# A nanobody against a *Pseudomonas* colicin immunity domain-containing protein

Target, a colicin immunity domain-containing protein from *Pseudomonas*: MSEVVLSYVALIESYLCGKYTLNKFVEMFFCQFKNESRVLPEDVYLVLDELFGNLDAFTENEDLLRDDSDYYLSAKQVDHCIRRAFESLEKYIVC

Starting nanobody, numbered sequentially along the chain: QVQLQESGGGLVQPGGSLRLSCAASGTTVDIHGMGWYRQAPGKERELVASIKGFRLTNYAESVEGRFTISRDNVKNTLYLQMNSLKPEDTAMYYCRDRKDGSWGQGTQVTVSS

This is the structural model for those sequences.
Amino acid sequence: MSEVVLSYVALIESYLCGKYTLNKFVEMFFCQFKNESRVLPEDVYLVLDELFGNLDAFTENEDLLRDDSDYYLSAKQVDHCIRRAFESLEKYIVC
Amino acid sequence: QVQLQESGGGLVQPGGSLRLSCAASGTTVDIHGMGWYRQAPGKERELVASIKGFRLTNYAESVEGRFTISRDNVKNTLYLQMNSLKPEDTAMYYCRDRKDGSWGQGTQVTVSS
Repeated sequence: MSEVVLSYVALIESYLCGKYTLNKFVEMFFCQFKNESRVLPEDVYLVLDELFGNLDAFTENEDLLRDDSDYYLSAKQVDHCIRRAFESLEKYIVC
Repeated sequence: QVQLQESGGGLVQPGGSLRLSCAASGTTVDIHGMGWYRQAPGKERELVASIKGFRLTNYAESVEGRFTISRDNVKNTLYLQMNSLKPEDTAMYYCRDRKDGSWGQGTQVTVSS
């Protein structure tokens, strides 16, 4: 359990510390989560799935951001989503 | 190339039910950012229900509790179960792959006594 959570936390930390750009982080996260076969606690899965959906809605297209703002997310909004997910996941490491 | 094909629309009495289907096909189909939209005559197209990630769903307030979005990842098919239909639900219903912005052709739902 904590091993799989640690791997996602480490991936997020690579973004937060500046090793990965936002686009690189999105690429790495998609690869890991889409191919995830390890057993995840339900609440961890929901945190990761929410992050996945928000990263999938990320766009640099200003027309989409303006015209369908209920769905698409800017880089700033996605950065907030990543930080919120990080805070949620850290709770599982301490236990 | 992703293609979306809606089906299941039709004429139904108030209080009735319909299930819309949206079949996704193509060589590299991933359905994760999907939604159902509708457009009634003289109105703007509106989001009815969406699925985000693998399991996060959201609904327009006007259909919450009556409509259910779901998907079958094996069939690459998105569904909209519509219960307790009302005349104001009459519209052309479209499915959309929101990742690349693709739309289906639409299926007409008419609720009339």

All structures and binding outcomes were computed with a model, and none was measured.

## R98D

With R98D in CDR3, predicted affinity fell sharply. The arginine had formed a salt bridge with target D68, rested against Y71 and made a backbone hydrogen bond to Y72. The variant could not be placed reliably, probably because a short, acidic side chain both forfeited the bridge and repelled D68.

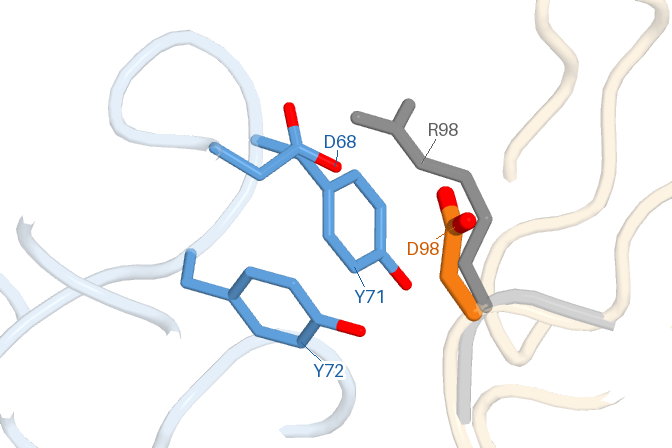
R98D laid onto the earlier pose near target D68, Y71 and Y72, with the old side chain gray, the new one orange and target residues blue. Each close-up shows one of several predicted models, with close polar atoms joined by dashes; the text counts only contacts that most of the models share.

## T28D

T28D, in CDR1, made the nanobody more likely to bind, by the model, and gave the new working design. Neither residue touched the target consistently. Nearby, binder I31 came to lie against target K34, while binder D30 lost its salt bridge to that lysine, so any benefit was presumably indirect.

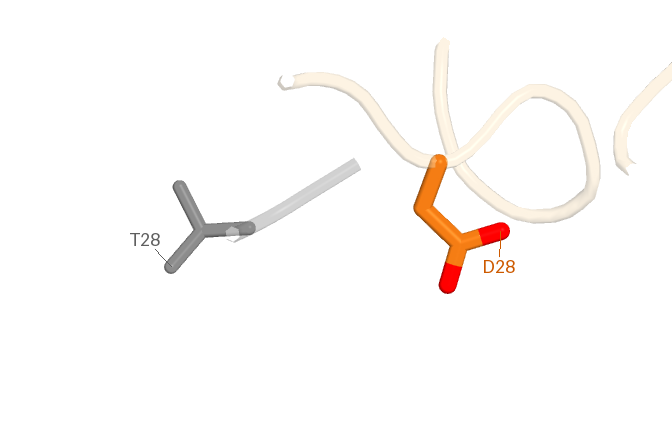
T28D, with the old binder laid onto the new pose and no target residue close enough to draw.

## R96G

The CDR3 mutation R96G was far inferior by the score. R96 had been a second arginine paired with target D68, and with glycine the model found no dependable arrangement. Losing the charge was a likely cause, although glycine may also have loosened the base of the loop.

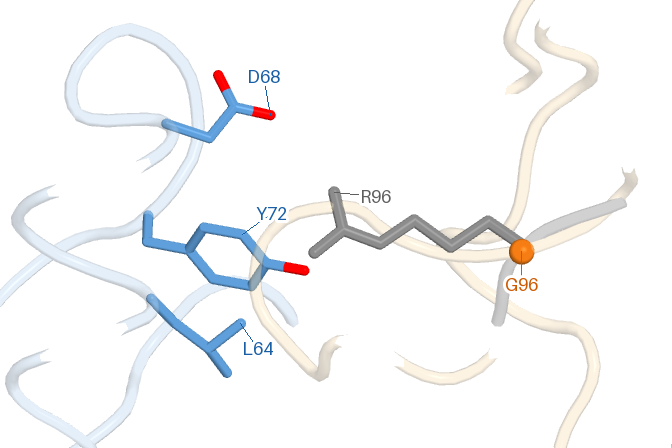
R96G laid onto the earlier pose, with target L64, D68 and Y72.

## I31F+L56Y

I31F+L56Y left predicted affinity essentially unchanged and was not kept. In CDR1, F31 lay against target K34 and F52, as isoleucine had. In CDR2, Y56 preserved the leucine's packing against target D49 and E50 and added a hydrogen bond to the backbone of L46. Both sites appeared to have room for a ring, without net gain.

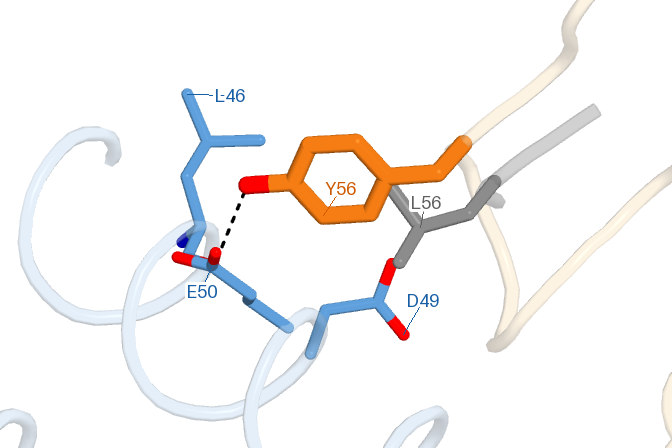
L56Y beside target L46, D49 and E50.

## G53H

G53H, in CDR2, left the nanobody much less likely to bind, by the model. The binder's glycine had only grazed target D49, F52 and G53, yet histidine yielded no trustworthy complex. Such light contact may mark a close approach of the two chains, with no space for a side chain.

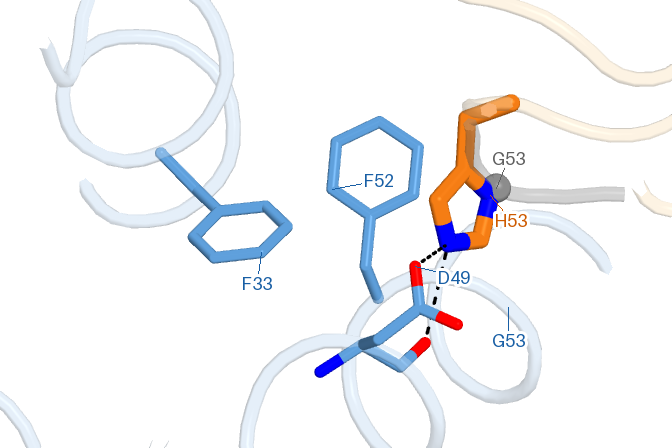
Binder mutation G53H among target F33, D49, F52 and G53.

## R96T

Predicted affinity fell with R96T. The salt bridge to target D68 disappeared, and threonine, short and neutral, found no lasting partner. The loss was milder than with glycine, perhaps because threonine supported the backbone better.

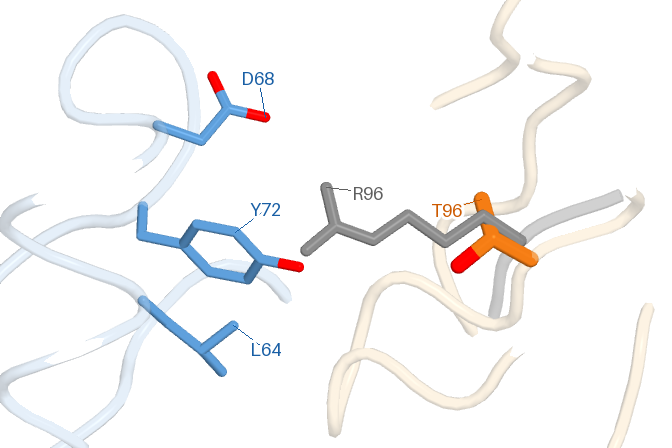
R96T near target L64, D68 and Y72.

## G33S+G53K

G33S+G53K scored as far inferior to the working design. Binder G33, in CDR1, had hydrogen-bonded through its backbone to target D56, while binder G53 had sat close to target D49, F52 and G53. The variant's placement was uncertain. Lysine might have suited the acidic surroundings, but crowding would fit the histidine result; the serine's share could not be separated.

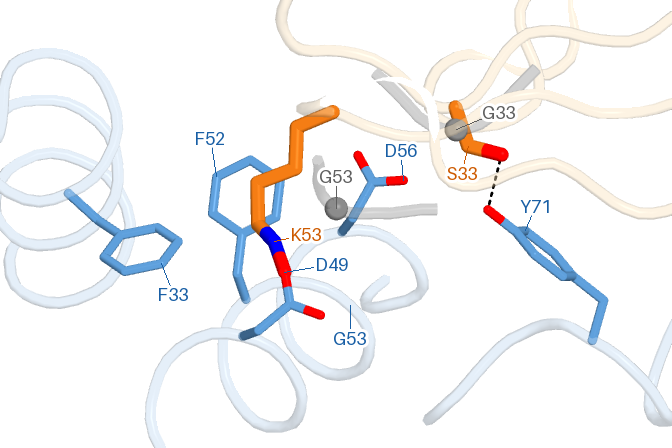
Binder mutations G53K and G33S, with target F33, D49, F52, G53, D56 and Y71.

## F54V+R96G

F54V+R96G lowered predicted affinity steeply, and no reliable complex emerged. The ring of F54, in CDR2, had lain against target F33, K34 and F52, with its backbone bonded to D49. Valine would cover less of that patch, but R96G alone had already caused a large loss, so little could be learned about it.

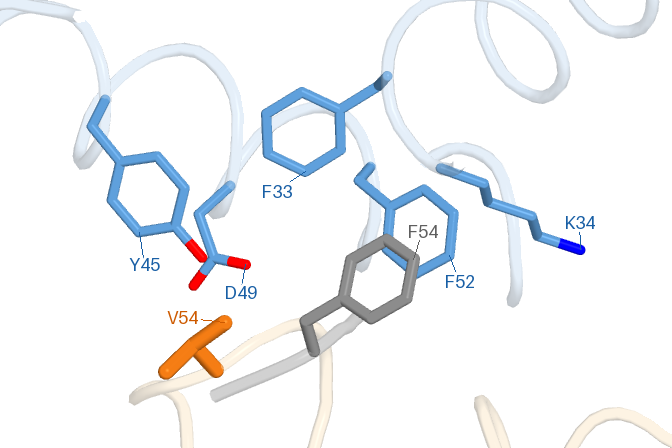
F54V facing target F33, K34, Y45, D49 and F52.

## K52T

By the model, the CDR2 variant K52T was much less likely to bind. The lysine had stretched across target G53 and hydrogen-bonded to N54. Threonine, which gave no convincing binding mode, was probably too short for either role and also removed a positive charge from an acidic neighbourhood.

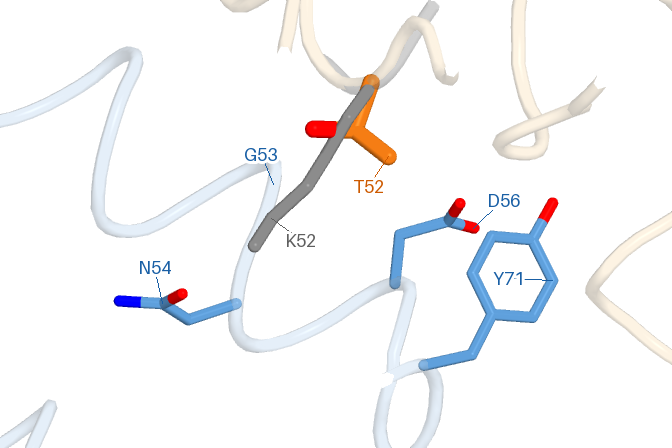
K52T beside target G53, N54, D56 and Y71.

## D28I

D28I was inferior by the score. Position 28 still made no stable contact, but its neighbours shifted: binder I31 left target K34 and F52, and binder G33 lost its backbone bond to D56. Binder H32 gained packing against F52, and L56 a backbone bond to D49. Aspartate, preferred over both threonine and isoleucine, may have favored a useful shape of CDR1.

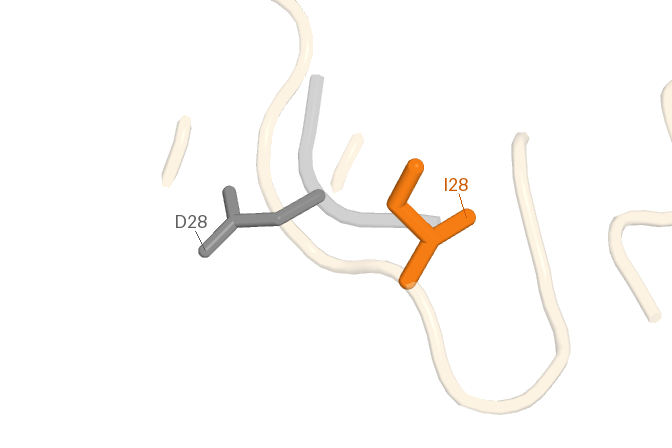
D28I, with the old binder laid onto the new pose and no target residue within drawing range.

## F54W+L56F

Predicted affinity dropped heavily with F54W+L56F. Binder F54 had covered target F33, K34 and F52, and L56 had leaned on D49 and E50; with both enlarged, the model could not settle on a complex. Since tyrosine had been accommodated at 56, an oversized tryptophan was the likelier cause, though neither mutation was tested alone.

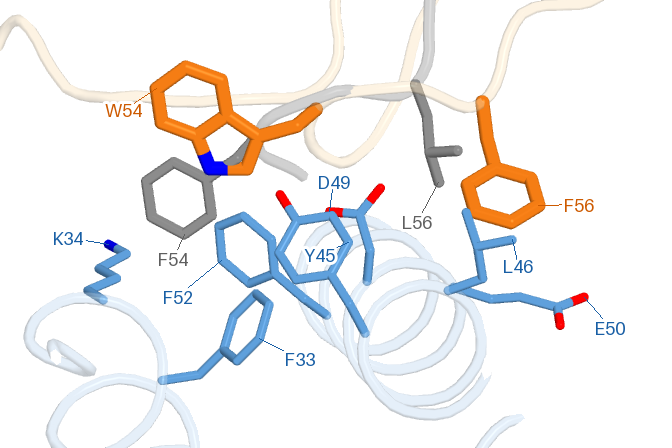
F54W and L56F against target F33, K34, Y45, L46, D49, E50 and F52.

## G53A

G53A also proved far inferior by the score. A single added methyl group near target D49, F52 and G53 left the binding mode unresolved. This strengthened the inference that the binder needed glycine here, either for the tight fit or for a backbone conformation that other residues adopt poorly.

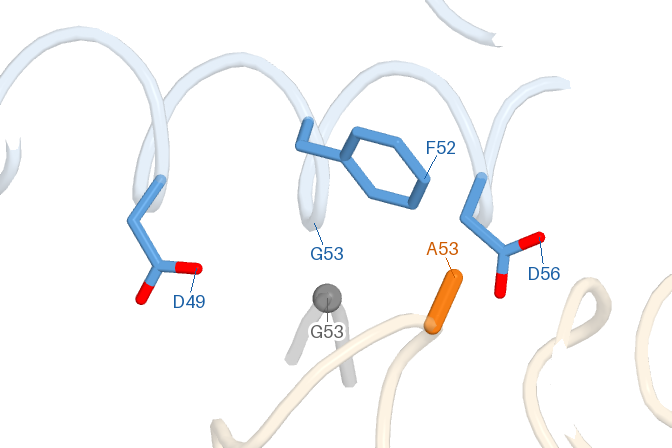
Binder mutation G53A near target D49, F52, G53 and D56.

## D100P

D100P, in CDR3, made binding much less likely, by the model. The aspartate had merely brushed target L64, and proline made no persistent contact. Elsewhere, binder R98 lost its salt bridge to target D68, I31 its packing on K34, and H32 its packing on D56. New links from binder D30 to target K34, G33 to Y71 and framework Y37 to D68 did not compensate. Proline's constrained backbone may have distorted the loop carrying R98.

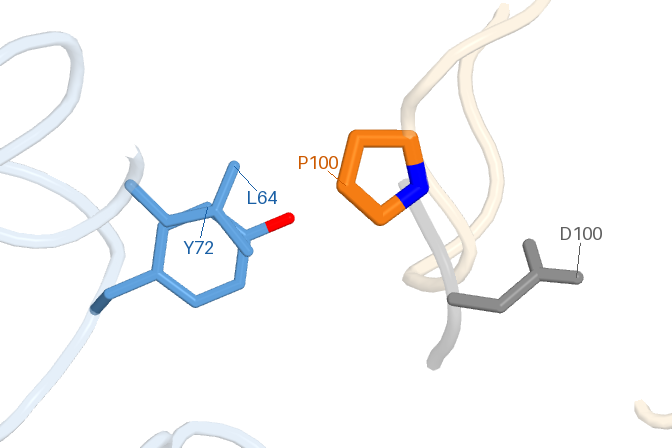
D100P near target L64 and Y72, with the old binder laid onto the new pose.

## R96F

R96F brought a large fall in predicted affinity. Phenylalanine lost the bridge to target D68 and formed nothing durable in its place; at target K34, the binder traded I31 packing for a D30 salt bridge. With tiny, polar and aromatic replacements all disfavored, the position seemed to need arginine's charge and reach.

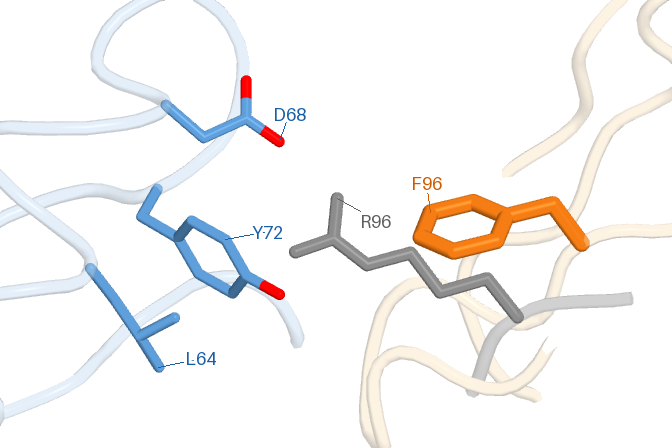
R96F near target L64, D68 and Y72.

## I31V+F54L

I31V+F54L was about level by the score and was not carried forward. V31 retained target K34 and F52 and added F30. L54 kept target F33, F52 and the backbone bond to D49, but no longer touched K34, which now paired with binder D28 and D30. Binder K99 also gained a hydrogen bond to the backbone of target F58. In this combination, at least, a nonaromatic hydrophobic residue sufficed at 54.

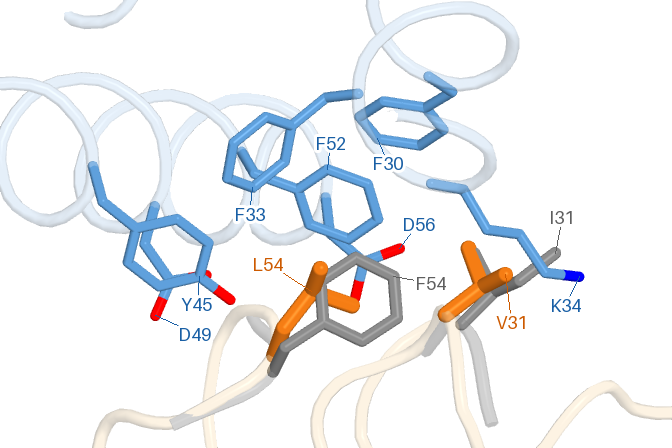
F54L and I31V, with target F30, F33, K34, Y45, D49, F52 and D56.

## I31Y+N58K

Predicted affinity rose with I31Y+N58K, and both mutations entered the working design. Y31 lay against target K34 and F52, like its predecessor, while position 58 in CDR2 had no regular contact before or after. Binder K99 gained a salt bridge to target D56. The tyrosine's broader surface or the lysine's attraction to an acidic target could have helped, but neither was isolated.

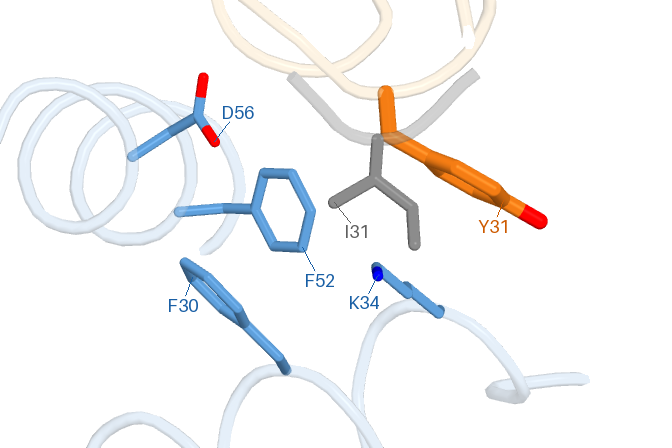
I31Y beside target F30, K34, F52 and D56.

## D100L

The D100L variant was superior by the score and became the working design. Leucine made no sustained contact, where aspartate had skimmed target L64. Binder D30 regained its bridge to target K34, and K99 packed against D56 as H32 lost its packing and hydrogen bond there. Removing a negative charge near an acidic surface may have helped, provided the backbone escaped the constraint that proline imposed.

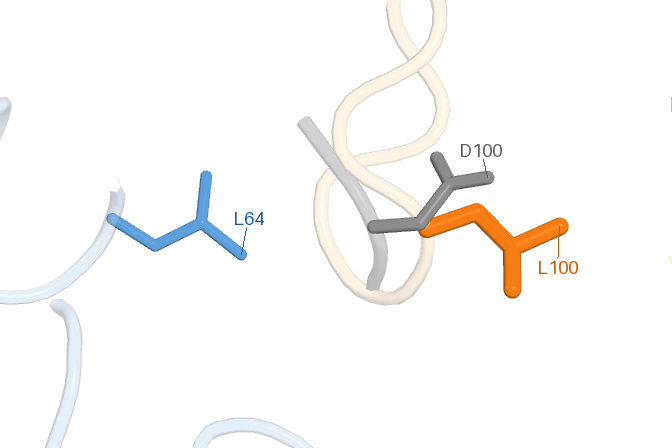
D100L near target L64.

## The resulting design

The best design carried T28D+I31Y+N58K+D100L. It was far superior to the start by the score, and its interface was modelled with confidence.

Final sequence: QVQLQESGGGLVQPGGSLRLSCAASGTDVDYHGMGWYRQAPGKERELVASIKGFRLTKYAESVEGRFTISRDNVKNTLYLQMNSLKPEDTAMYYCRDRKLGSWGQGTQVTVSS

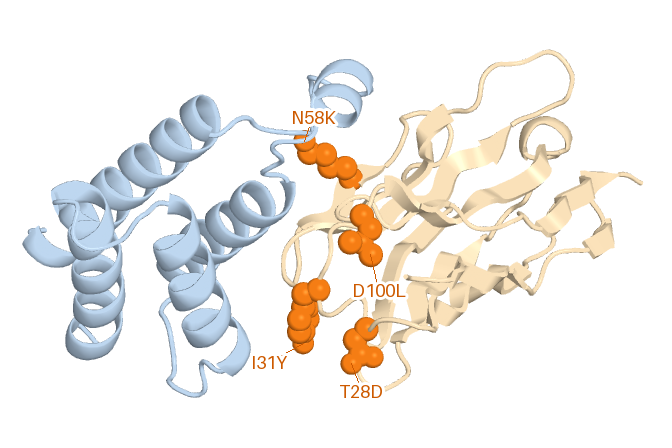
The whole final complex, with the target pale blue, the binder pale orange and side chains that differ from the start as orange spheres.

## What the predictions favored

The predictions favored long, positive side chains facing the target's acidic residues. Binder R98 paired with target D68 beside Y71 and Y72, and R96, initially also at D68, paired with D67 in the final model. K52 reached across target G53 to N54. Every tested replacement of these three was disfavored. Binder R55 and K99, never mutated, bridged to target E42 and D56, while binder D30 met the basic K34.

The hydrophobic patch at target F33 and F52 suited phenylalanine at binder 54, or leucine when paired with V31. Position 31, against target F52, accepted several aliphatic and aromatic residues, and 56 accepted leucine or tyrosine over target D49 and E50. Binder 53 called for glycine, and G33, bonded to target D56, was best retained on the limited evidence.

Away from direct contact, the model preferred aspartate at binder 28 and leucine at 100. The changes to avoid were any side chain at 53, loss of the long basic residue at 52, 96 or 98, proline at 100, and the bulky F54W+L56F pair.